# Reshaping a minibinder against a Xanthomonas ATP-binding protein

The target is an ATP-binding protein from Xanthomonas, or possibly one domain of it: MMLRWQMEPALDALAQLSDSVEAALLRHGVSGEQVSRTRLIVEELACNTLEHGHLRRAPRPVDVIVHLQPDALVLEFHDSGPAFDPRSAPVPDLDADIAERPIGGLGLHLVQQLADRLEYRHDGGRNVVRIVLLQPADPSLQESPA

The starting design is a three-helix minibinder of 79 residues: RRFNAADDPDDIRYAIRQMSRYVELIDIARDSEEIKELIMLRMGQFVNSFKEPNPELYEFLKDGLDRAFKEYYEFRAAQ

The two are predicted to dock like this:
Amino acid sequence: MMLRWQMEPALDALAQLSDSVEAALLRHGVSGEQVSRTRLIVEELACNTLEHGHLRRAPRPVDVIVHLQPDALVLEFHDSGPAFDPRSAPVPDLDADIAERPIGGLGLHLVQQLADRLEYRHDGGRNVVRIVLLQPADPSLQESPA
Amino acid sequence: RRFNAADDPDDIRYAIRQMSRYVELIDIARDSEEIKELIMLRMGQFVNSFKEPNPELYEFLKDGLDRAFKEYYEFRAAQ
Repeated sequence: MMLRWQMEPALDALAQLSDSVEAALLRHGVSGEQVSRTRLIVEELACNTLEHGHLRRAPRPVDVIVHLQPDALVLEFHDSGPAFDPRSAPVPDLDADIAERPIGGLGLHLVQQLADRLEYRHDGGRNVVRIVLLQPADPSLQESPA
Repeated sequence: RRFNAADDPDDIRYAIRQMSRYVELIDIARDSEEIKELIMLRMGQFVNSFKEPNPELYEFLKDGLDRAFKEYYEFRAAQ
């Protein structure tokens, strides 16, 4: 089962995307934990695109794809910003910058911590980020394989 | 006025929803103090983004966040 969204790189479109992804996953019986992880990852990657698109003012649509598999969610996030591997984001300075205005990859670092696998390629002028969320370690959610 | 300006009543509703969602994720991350801390730091970053465009909302959110951080670190230090 594959679900698709296309989002203009704007803040109001991000909120609509996030709500739409959540609603679709709940409708397909995805567990609350998986829905919450997916939503954060989509929001952080989309925010990263907005930050890049804002600097360039280039309104390129973002593609979000979710493959529903029996034992995993596989997310794909495609944007047309400058080539940027989210796995190469610097570790944020956790001591100094929390309550101030500086940034520096904290959201992307969180994506890396929440993903079971994170893959990246630059393909045809687009960043393609692939995220795998395996079945949670919670035993109550491993009832199948039916 | 588009995505550069957090200029309106929808900012308040958006901010409250996002803070709720971060709290939900902290609860889900119950087995990883590192992930909880990262989510709390991300919450701080989100609140700080209102500092210039909406200082009243910023002060409201920051006050709640500062109390939550204090409680979390006090709880963690007691473990």

The site has a polar side and a greasy side. The binder's first helix lies along the target's helices, where binder Arg17 and Arg21 meet an acidic cluster of target Asp19, Glu22 and Glu43, with target Arg39 close by. The second helix covers target Leu106, His109 and Leu110, along with Leu94 and Ile98 from a target loop.

Every structure and binding outcome here is a computational prediction, and none comes from an assay. Each design makes substitutions in the best binder so far, called the template, and is compared with it.

## Design 1

E24D, R30P and F69L go in together, and the predicted verdict is neutral. Binder Glu24 only grazes target Arg39, and the shorter Asp loses that touch. Pro30, in a binder loop, brushes target Leu114, while position 69 in helix 3 stays off the target. Little changes at the interface, and the template stands.

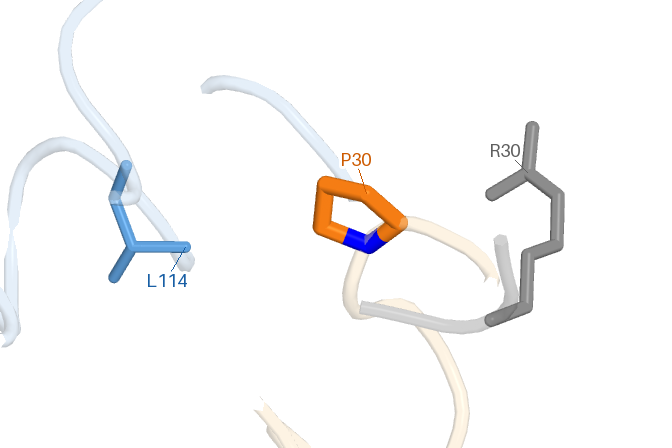
R30P near target Leu114, with the old binder laid onto the new pose, the old side chain gray, the new one orange and the target blue. These views use one predicted model apiece and draw its polar contacts as dashes; the text counts only contacts that most of the models share.

## Design 2

Frankly, the L25Y, R42F, G44M mutant looks like a step backward in the prediction. In the template, Leu25 rests on target Ser36 and Leu40, Arg42 pairs with target Glu44 while lying against Leu106 and Leu110, and Gly44 has no steady partner. The mutant cannot be placed with confidence. Rigid aromatic rings may fit these contact positions poorly, and the set is dropped.

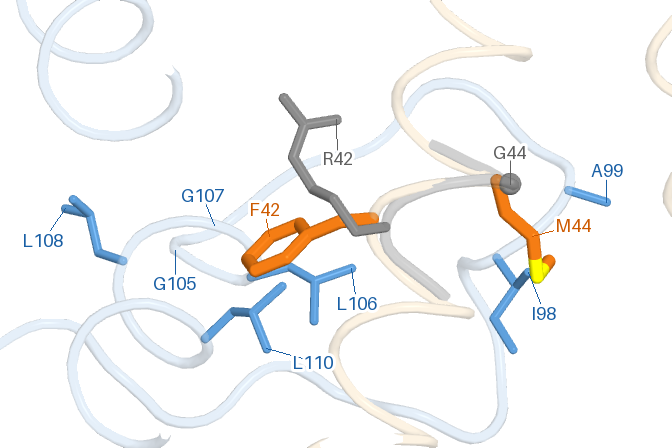
R42F and G44M, laid onto the earlier pose, near target Ile98, Leu106 and Leu110.

## Design 3

Per the model, combining R21D, Y22K, Q45L and N48F probably lowers affinity. Binder Arg21 forms salt bridges to target Asp19, Glu22 and Glu43 in the template, and binder Gln45 leans on target Leu106. Binder Tyr22 and Asn48 touch only lightly. No reliable pose emerges, so it is only a guess that a short Asp feels the acidic cluster without reaching a compensating partner.

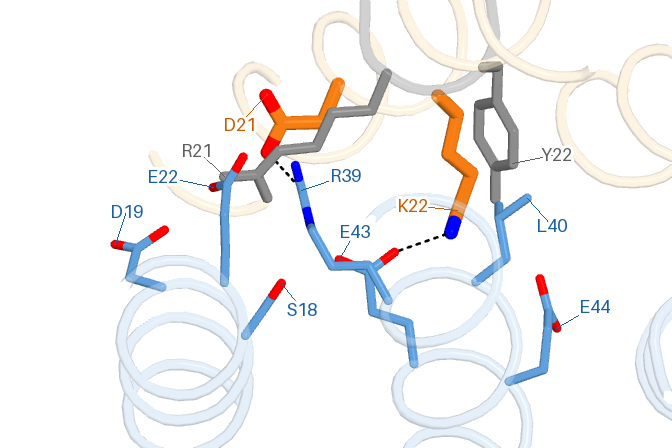
R21D and Y22K beside target Asp19, Glu22, Arg39, Glu43 and Glu44.

## Design 4

For N4R, Y22H and L38F, the computed verdict is a loss. Binder Asn4 is a loop residue off the interface, and Tyr22 skims target Leu40 and Glu44. Binder Leu38, however, nestles against target Leu106, His109 and Leu110. Crowding by Phe is the natural suspect, although the new complex is too uncertain to show it.

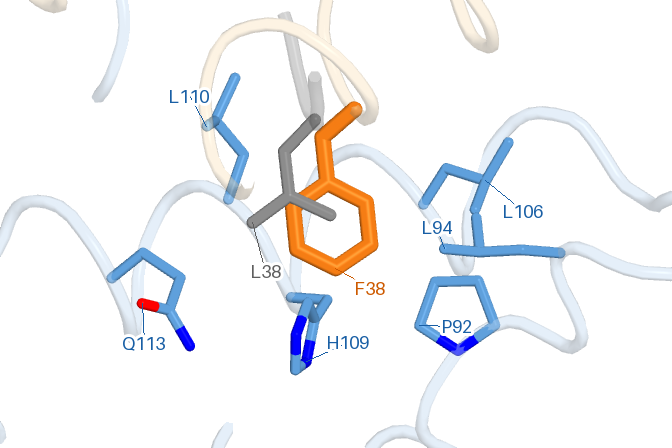
L38F among target Leu94, Leu106, His109 and Leu110.

## Design 5

The F3D, L38K, L41I mutant honestly looks like a setback in the model, which finds no convincing way to seat it. Binder Phe3 has no steady contact, but Leu38 and Leu41 both cover the greasy patch, the latter on target Leu94, Ile98 and Leu106. Burying a Lys charge there is probably costly, and the branching of Ile may also disturb the fit.

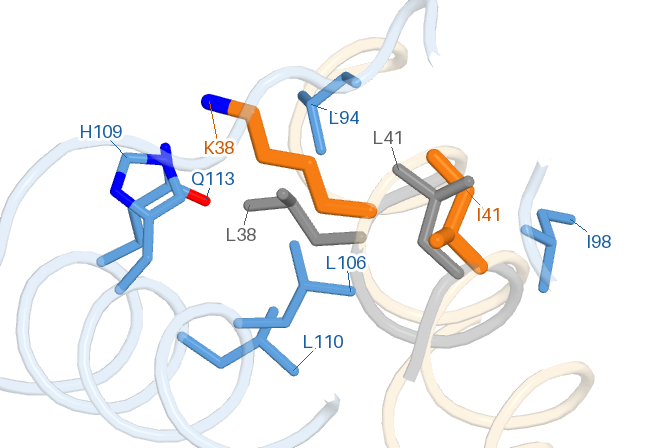
L38K and L41I facing target Leu94, Ile98, Leu106 and Leu110.

## Design 6

According to the model, F3H, Y14L and Q45K together probably weaken binding. In the template, Tyr14 lies on target Ala15 and Gln45 on target Leu106, while Phe3 is free. The new pose is unreliable. Losing the ring at 14 or bringing a charge up to a target leucine could each be responsible.

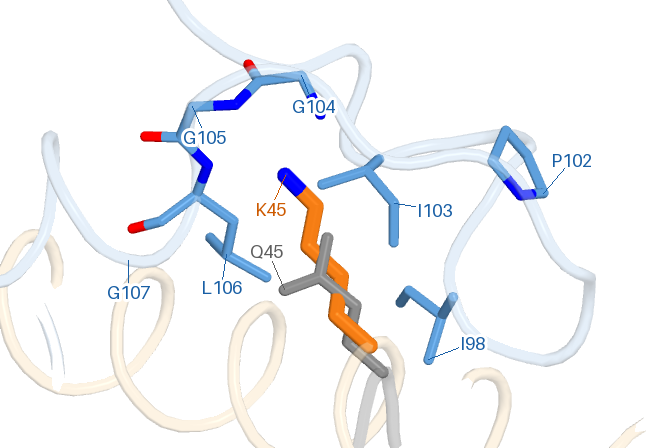
Q45K, laid onto the earlier pose, near target Pro102, Ile103 and Leu106.

## Design 7

Next come F3M, E24A, L38F and F69D, and the predicted verdict is a loss. Of the binder residues replaced, only Leu38 is firmly engaged, against target Leu106, His109 and Leu110. As in design 4, a set containing Phe38 yields no trustworthy pose, which strengthens the suspicion without isolating the substitution.

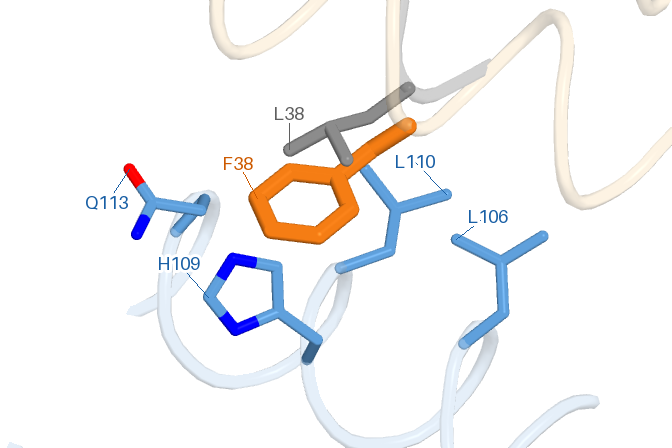
L38F, laid onto the earlier pose, beside target Leu106, His109, Leu110 and Gln113.

## Design 8

As modelled, the E24P, L25T, Q45F mutant looks like a step backward, with no dependable placement. Proline lacks the backbone NH that a helix needs, so it may distort helix 1. Thr25 would also offer less nonpolar surface to target Leu40, and Phe45 puts a bulky ring where Gln meets target Leu106.

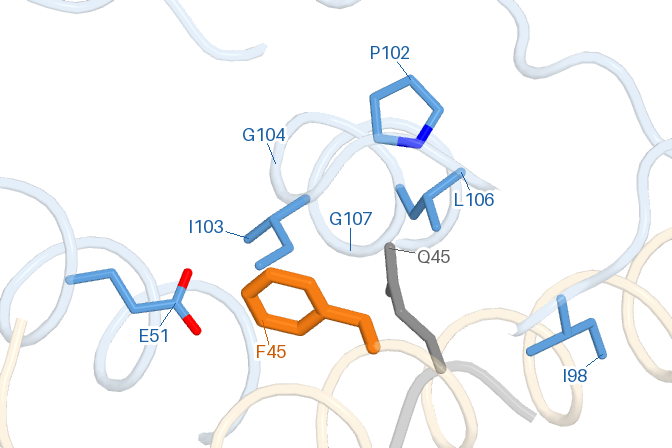
Q45F near target Ile98, Pro102, Ile103 and Leu106.

## Design 9

Per the model, D10I with E37R probably boosts affinity. Neither position 10 in helix 1 nor position 37 in helix 2 holds a steady target contact before or after, so the contacts do not explain the gain. The binder becomes more positive, which might suit an acidic site. Both substitutions enter the template.

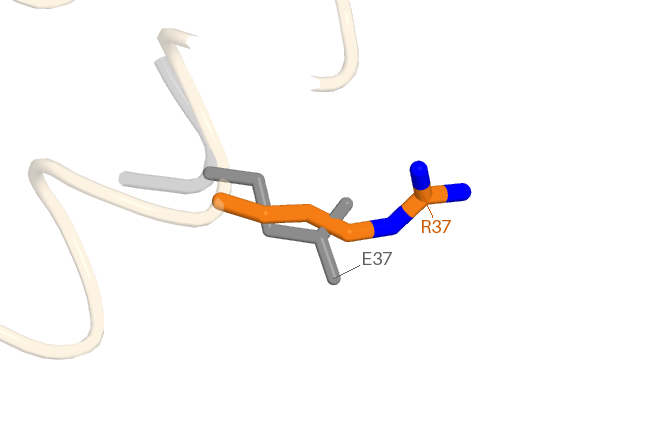
E37R on the binder, with no target residue close enough to draw.

## Design 10

With E24W, L38P and R42K, the computed verdict is a heavy loss. In the new template, Glu24 hydrogen-bonds to target Ser36, Leu38 sits on target Leu94, His109 and Leu110, and Arg42 still pairs with target Glu44. The variant has no credible pose. Proline seems the likeliest culprit, since it both removes the leucine and strains helix 2.

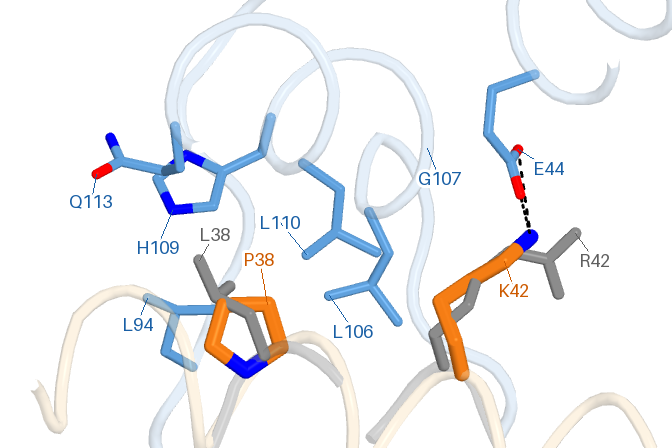
L38P and R42K opposite target Glu44, Leu106, His109 and Leu110.

## Design 11

Honestly, the P9A, Y14F, Q18L, L25M mutant looks like an improvement in the prediction. Where binder Tyr14 meets target Ala15, Phe settles against target Leu11, Leu14 and Cys47, a nonpolar surface that plausibly prefers a ring without a hydroxyl. Binder Leu18 trades a hydrogen bond to target Glu43 for packing, and the flexible Met25 keeps target Ser36 and Leu40 while adding Arg37.

Binder Ala9 stays clear of the target, but Ile10 now reaches target Leu11 and Asp12. Binder Arg21 gains target Leu40 and loses its bridge to Glu22. No single substitution can take the credit, and all four are carried forward.

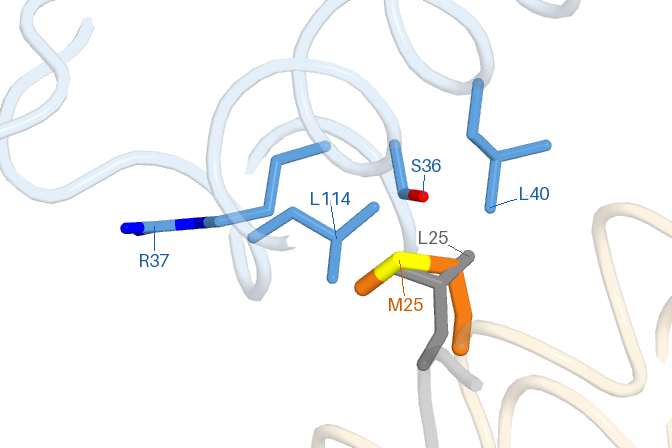
L25M with target Ser36, Arg37, Leu40 and Leu114.

## Design 12

The model suggests that Y22R, L38I and R76L lower affinity sharply. Binder Tyr22 now lies on target Leu40 and hydrogen-bonds to Glu44, Leu38 remains in the greasy patch, and Arg76 is off the interface. Without a reliable pose the cause is uncertain, but the lost ring may matter, and even an isomer of leucine may have an unsuitable shape at 38.

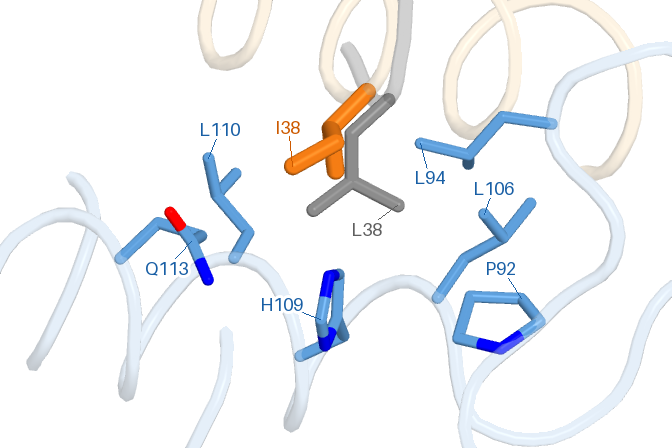
L38I among target Leu94, His109, Leu110 and Gln113.

## Design 13

For I28N, I39K, Q45L and N48D, the predicted verdict is a large loss. In the template, Ile28 contacts target Glu33, Ile39 covers target Leu110 and Gln45 meets target Leu106, while Asn48 is marginal. The variant cannot be seated confidently. Turning both isoleucines polar probably erodes the packing, especially with Lys facing a leucine.

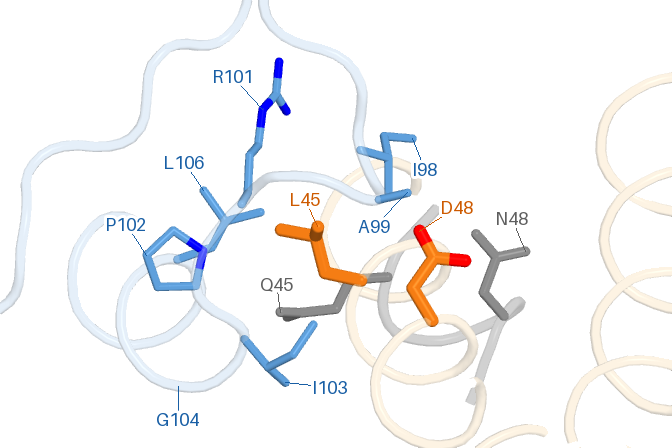
Q45L and N48D near target Ile98, Arg101, Ile103 and Leu106.

## Design 14

The E34T, F60Y, F69V mutant looks like a wash in the model. Binder Glu34 rests on target Leu94, whereas Thr only skims Leu94 and Gln113. Val69 gives up the contact of Phe with target Ile98, binder Arg42 slips off target Leu110, and position 60 stays uninvolved. These contacts seem dispensable here, and the template is unchanged.

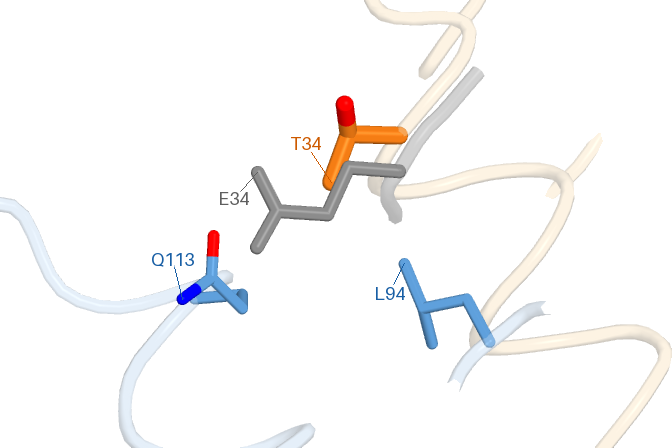
E34T beside target Leu94 and Gln113.

## Design 15

Per the model, I16L with L65Y probably leaves affinity about where it is. Binder position 16 has no steady partner with either side chain, and Tyr65 in helix 3 gains only a glancing touch on target Ile98. Neither substitution is kept.

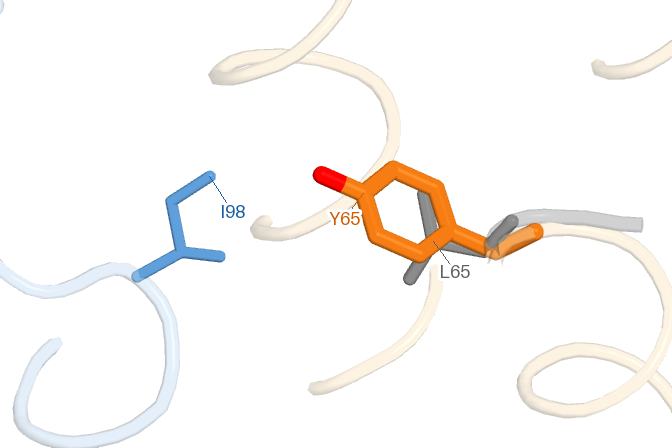
L65Y near target Ile98.

## Design 16

D11A, G44A and L65Y go in together, and the computed verdict is a gain. Binder positions 11 and 44 still only brush target Leu11 and Ile98, respectively, and Tyr65 makes no steady contact. Binder Glu34 and Leu38 actually loosen from target Leu94, as does binder Arg42 from target Leu110, so the contacts offer no explanation. Alanine favors a helix more than Asp or Gly does and may steady the fold. This design becomes the template.

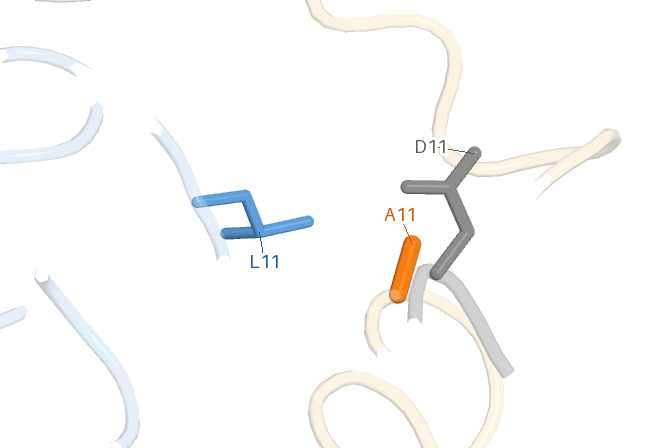
D11A beside target Leu11.

## Design 17

Frankly, the D8L, E34I, K51R mutant looks like a predicted step backward. Binder Ile34 presses on target Gln113, which Glu only grazes, and binder Leu38 regains target Leu94. Positions 8 and 51 remain off the target. The added packing does not account for a loss, and the template stays.

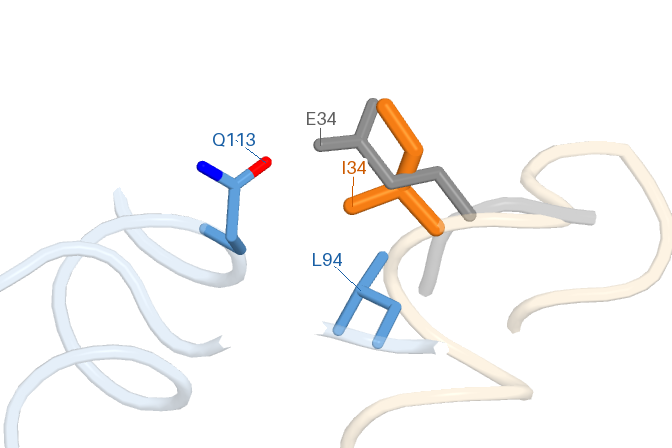
E34I near target Leu94 and Gln113.

## Design 18

According to the model, R2L, R21E and R42M together probably raise affinity. Binder Arg2 has no steady partner, but Leu2 lies against target Cys47, Leu50 and Glu51. Binder Arg21 pairs with target Glu43 beside the like-charged Arg39, and Glu reverses the arrangement, bridging to Arg39 while sitting near Glu43. Binder Met42 gives up the bridge to target Glu44, keeps Leu106 and Gly107, and adds Leu110, as suits a flexible nonpolar chain.

Elsewhere in the binder, Arg17 gains a bridge to target Glu22, Met25 reaches target Leu114, and Leu38 exchanges target Gln113 for Leu94. The three substitutions are kept, though their contributions cannot be separated.

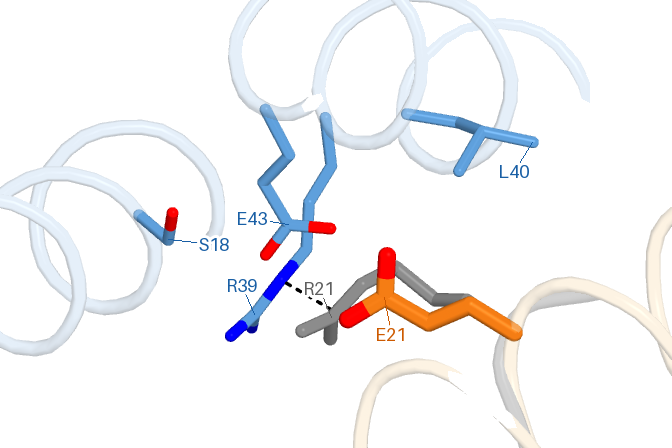
R21E with target Ser18, Arg39, Leu40 and Glu43.

## The resulting binder

Design 18 is the best overall, and is predicted to be far better than the start: RLFNAADDAIAIRFAIRLMSEYVEMIDIARDSEEIKRLIMLMMAQFVNSFKEPNPELYEFLKDGYDRAFKEYYEFRAAQ

It carries R2L, P9A, D10I, D11A, Y14F, Q18L, R21E, L25M, E37R, R42M, G44A and L65Y, and its interface is modelled with confidence. Binder Arg37, which has no partner when introduced, now pairs with target Asp95 and hydrogen-bonds to the backbone of Leu94. Binder Ala44 now sits against target Ile98.

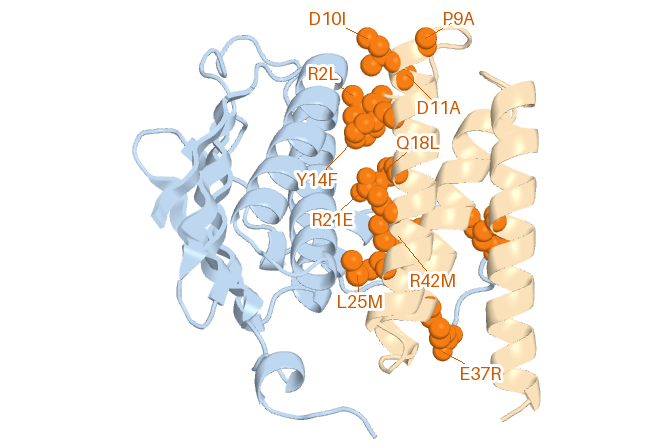
The final complex, with the target pale blue, the binder pale orange and the side chains that differ from the start as orange spheres.

## What this target wants

The predictions favor an aliphatic face on helix 2, with binder Ile35, Leu38, Ile39, Leu41 and Met42 covering the patch around target Leu106 and Leu110. Beside it, binder Arg37 and Gln45 hold the target loop through hydrogen bonds to the backbone of Leu94 and Ile103.

On helix 1 they favor Phe14 against target Leu11, Leu14 and Cys47, Tyr22 hydrogen-bonded to target Glu44, and a flexible Met25 over target Leu40. The charged patch appears to suit mixed charges, with binder Arg17 for target Asp19 and Glu22, and binder Glu21 for target Arg39. A nonpolar residue at binder position 2 extends the interface to target Leu50.

The predictions disfavor every set that replaces binder Tyr22, Leu38 or Gln45, as well as those with proline inside the interface helices, lysine on the greasy patch, or aromatic rings at 25 and 42. Because the substitutions always come in groups, these preferences are inferences. The best supported is to keep leucine at binder position 38.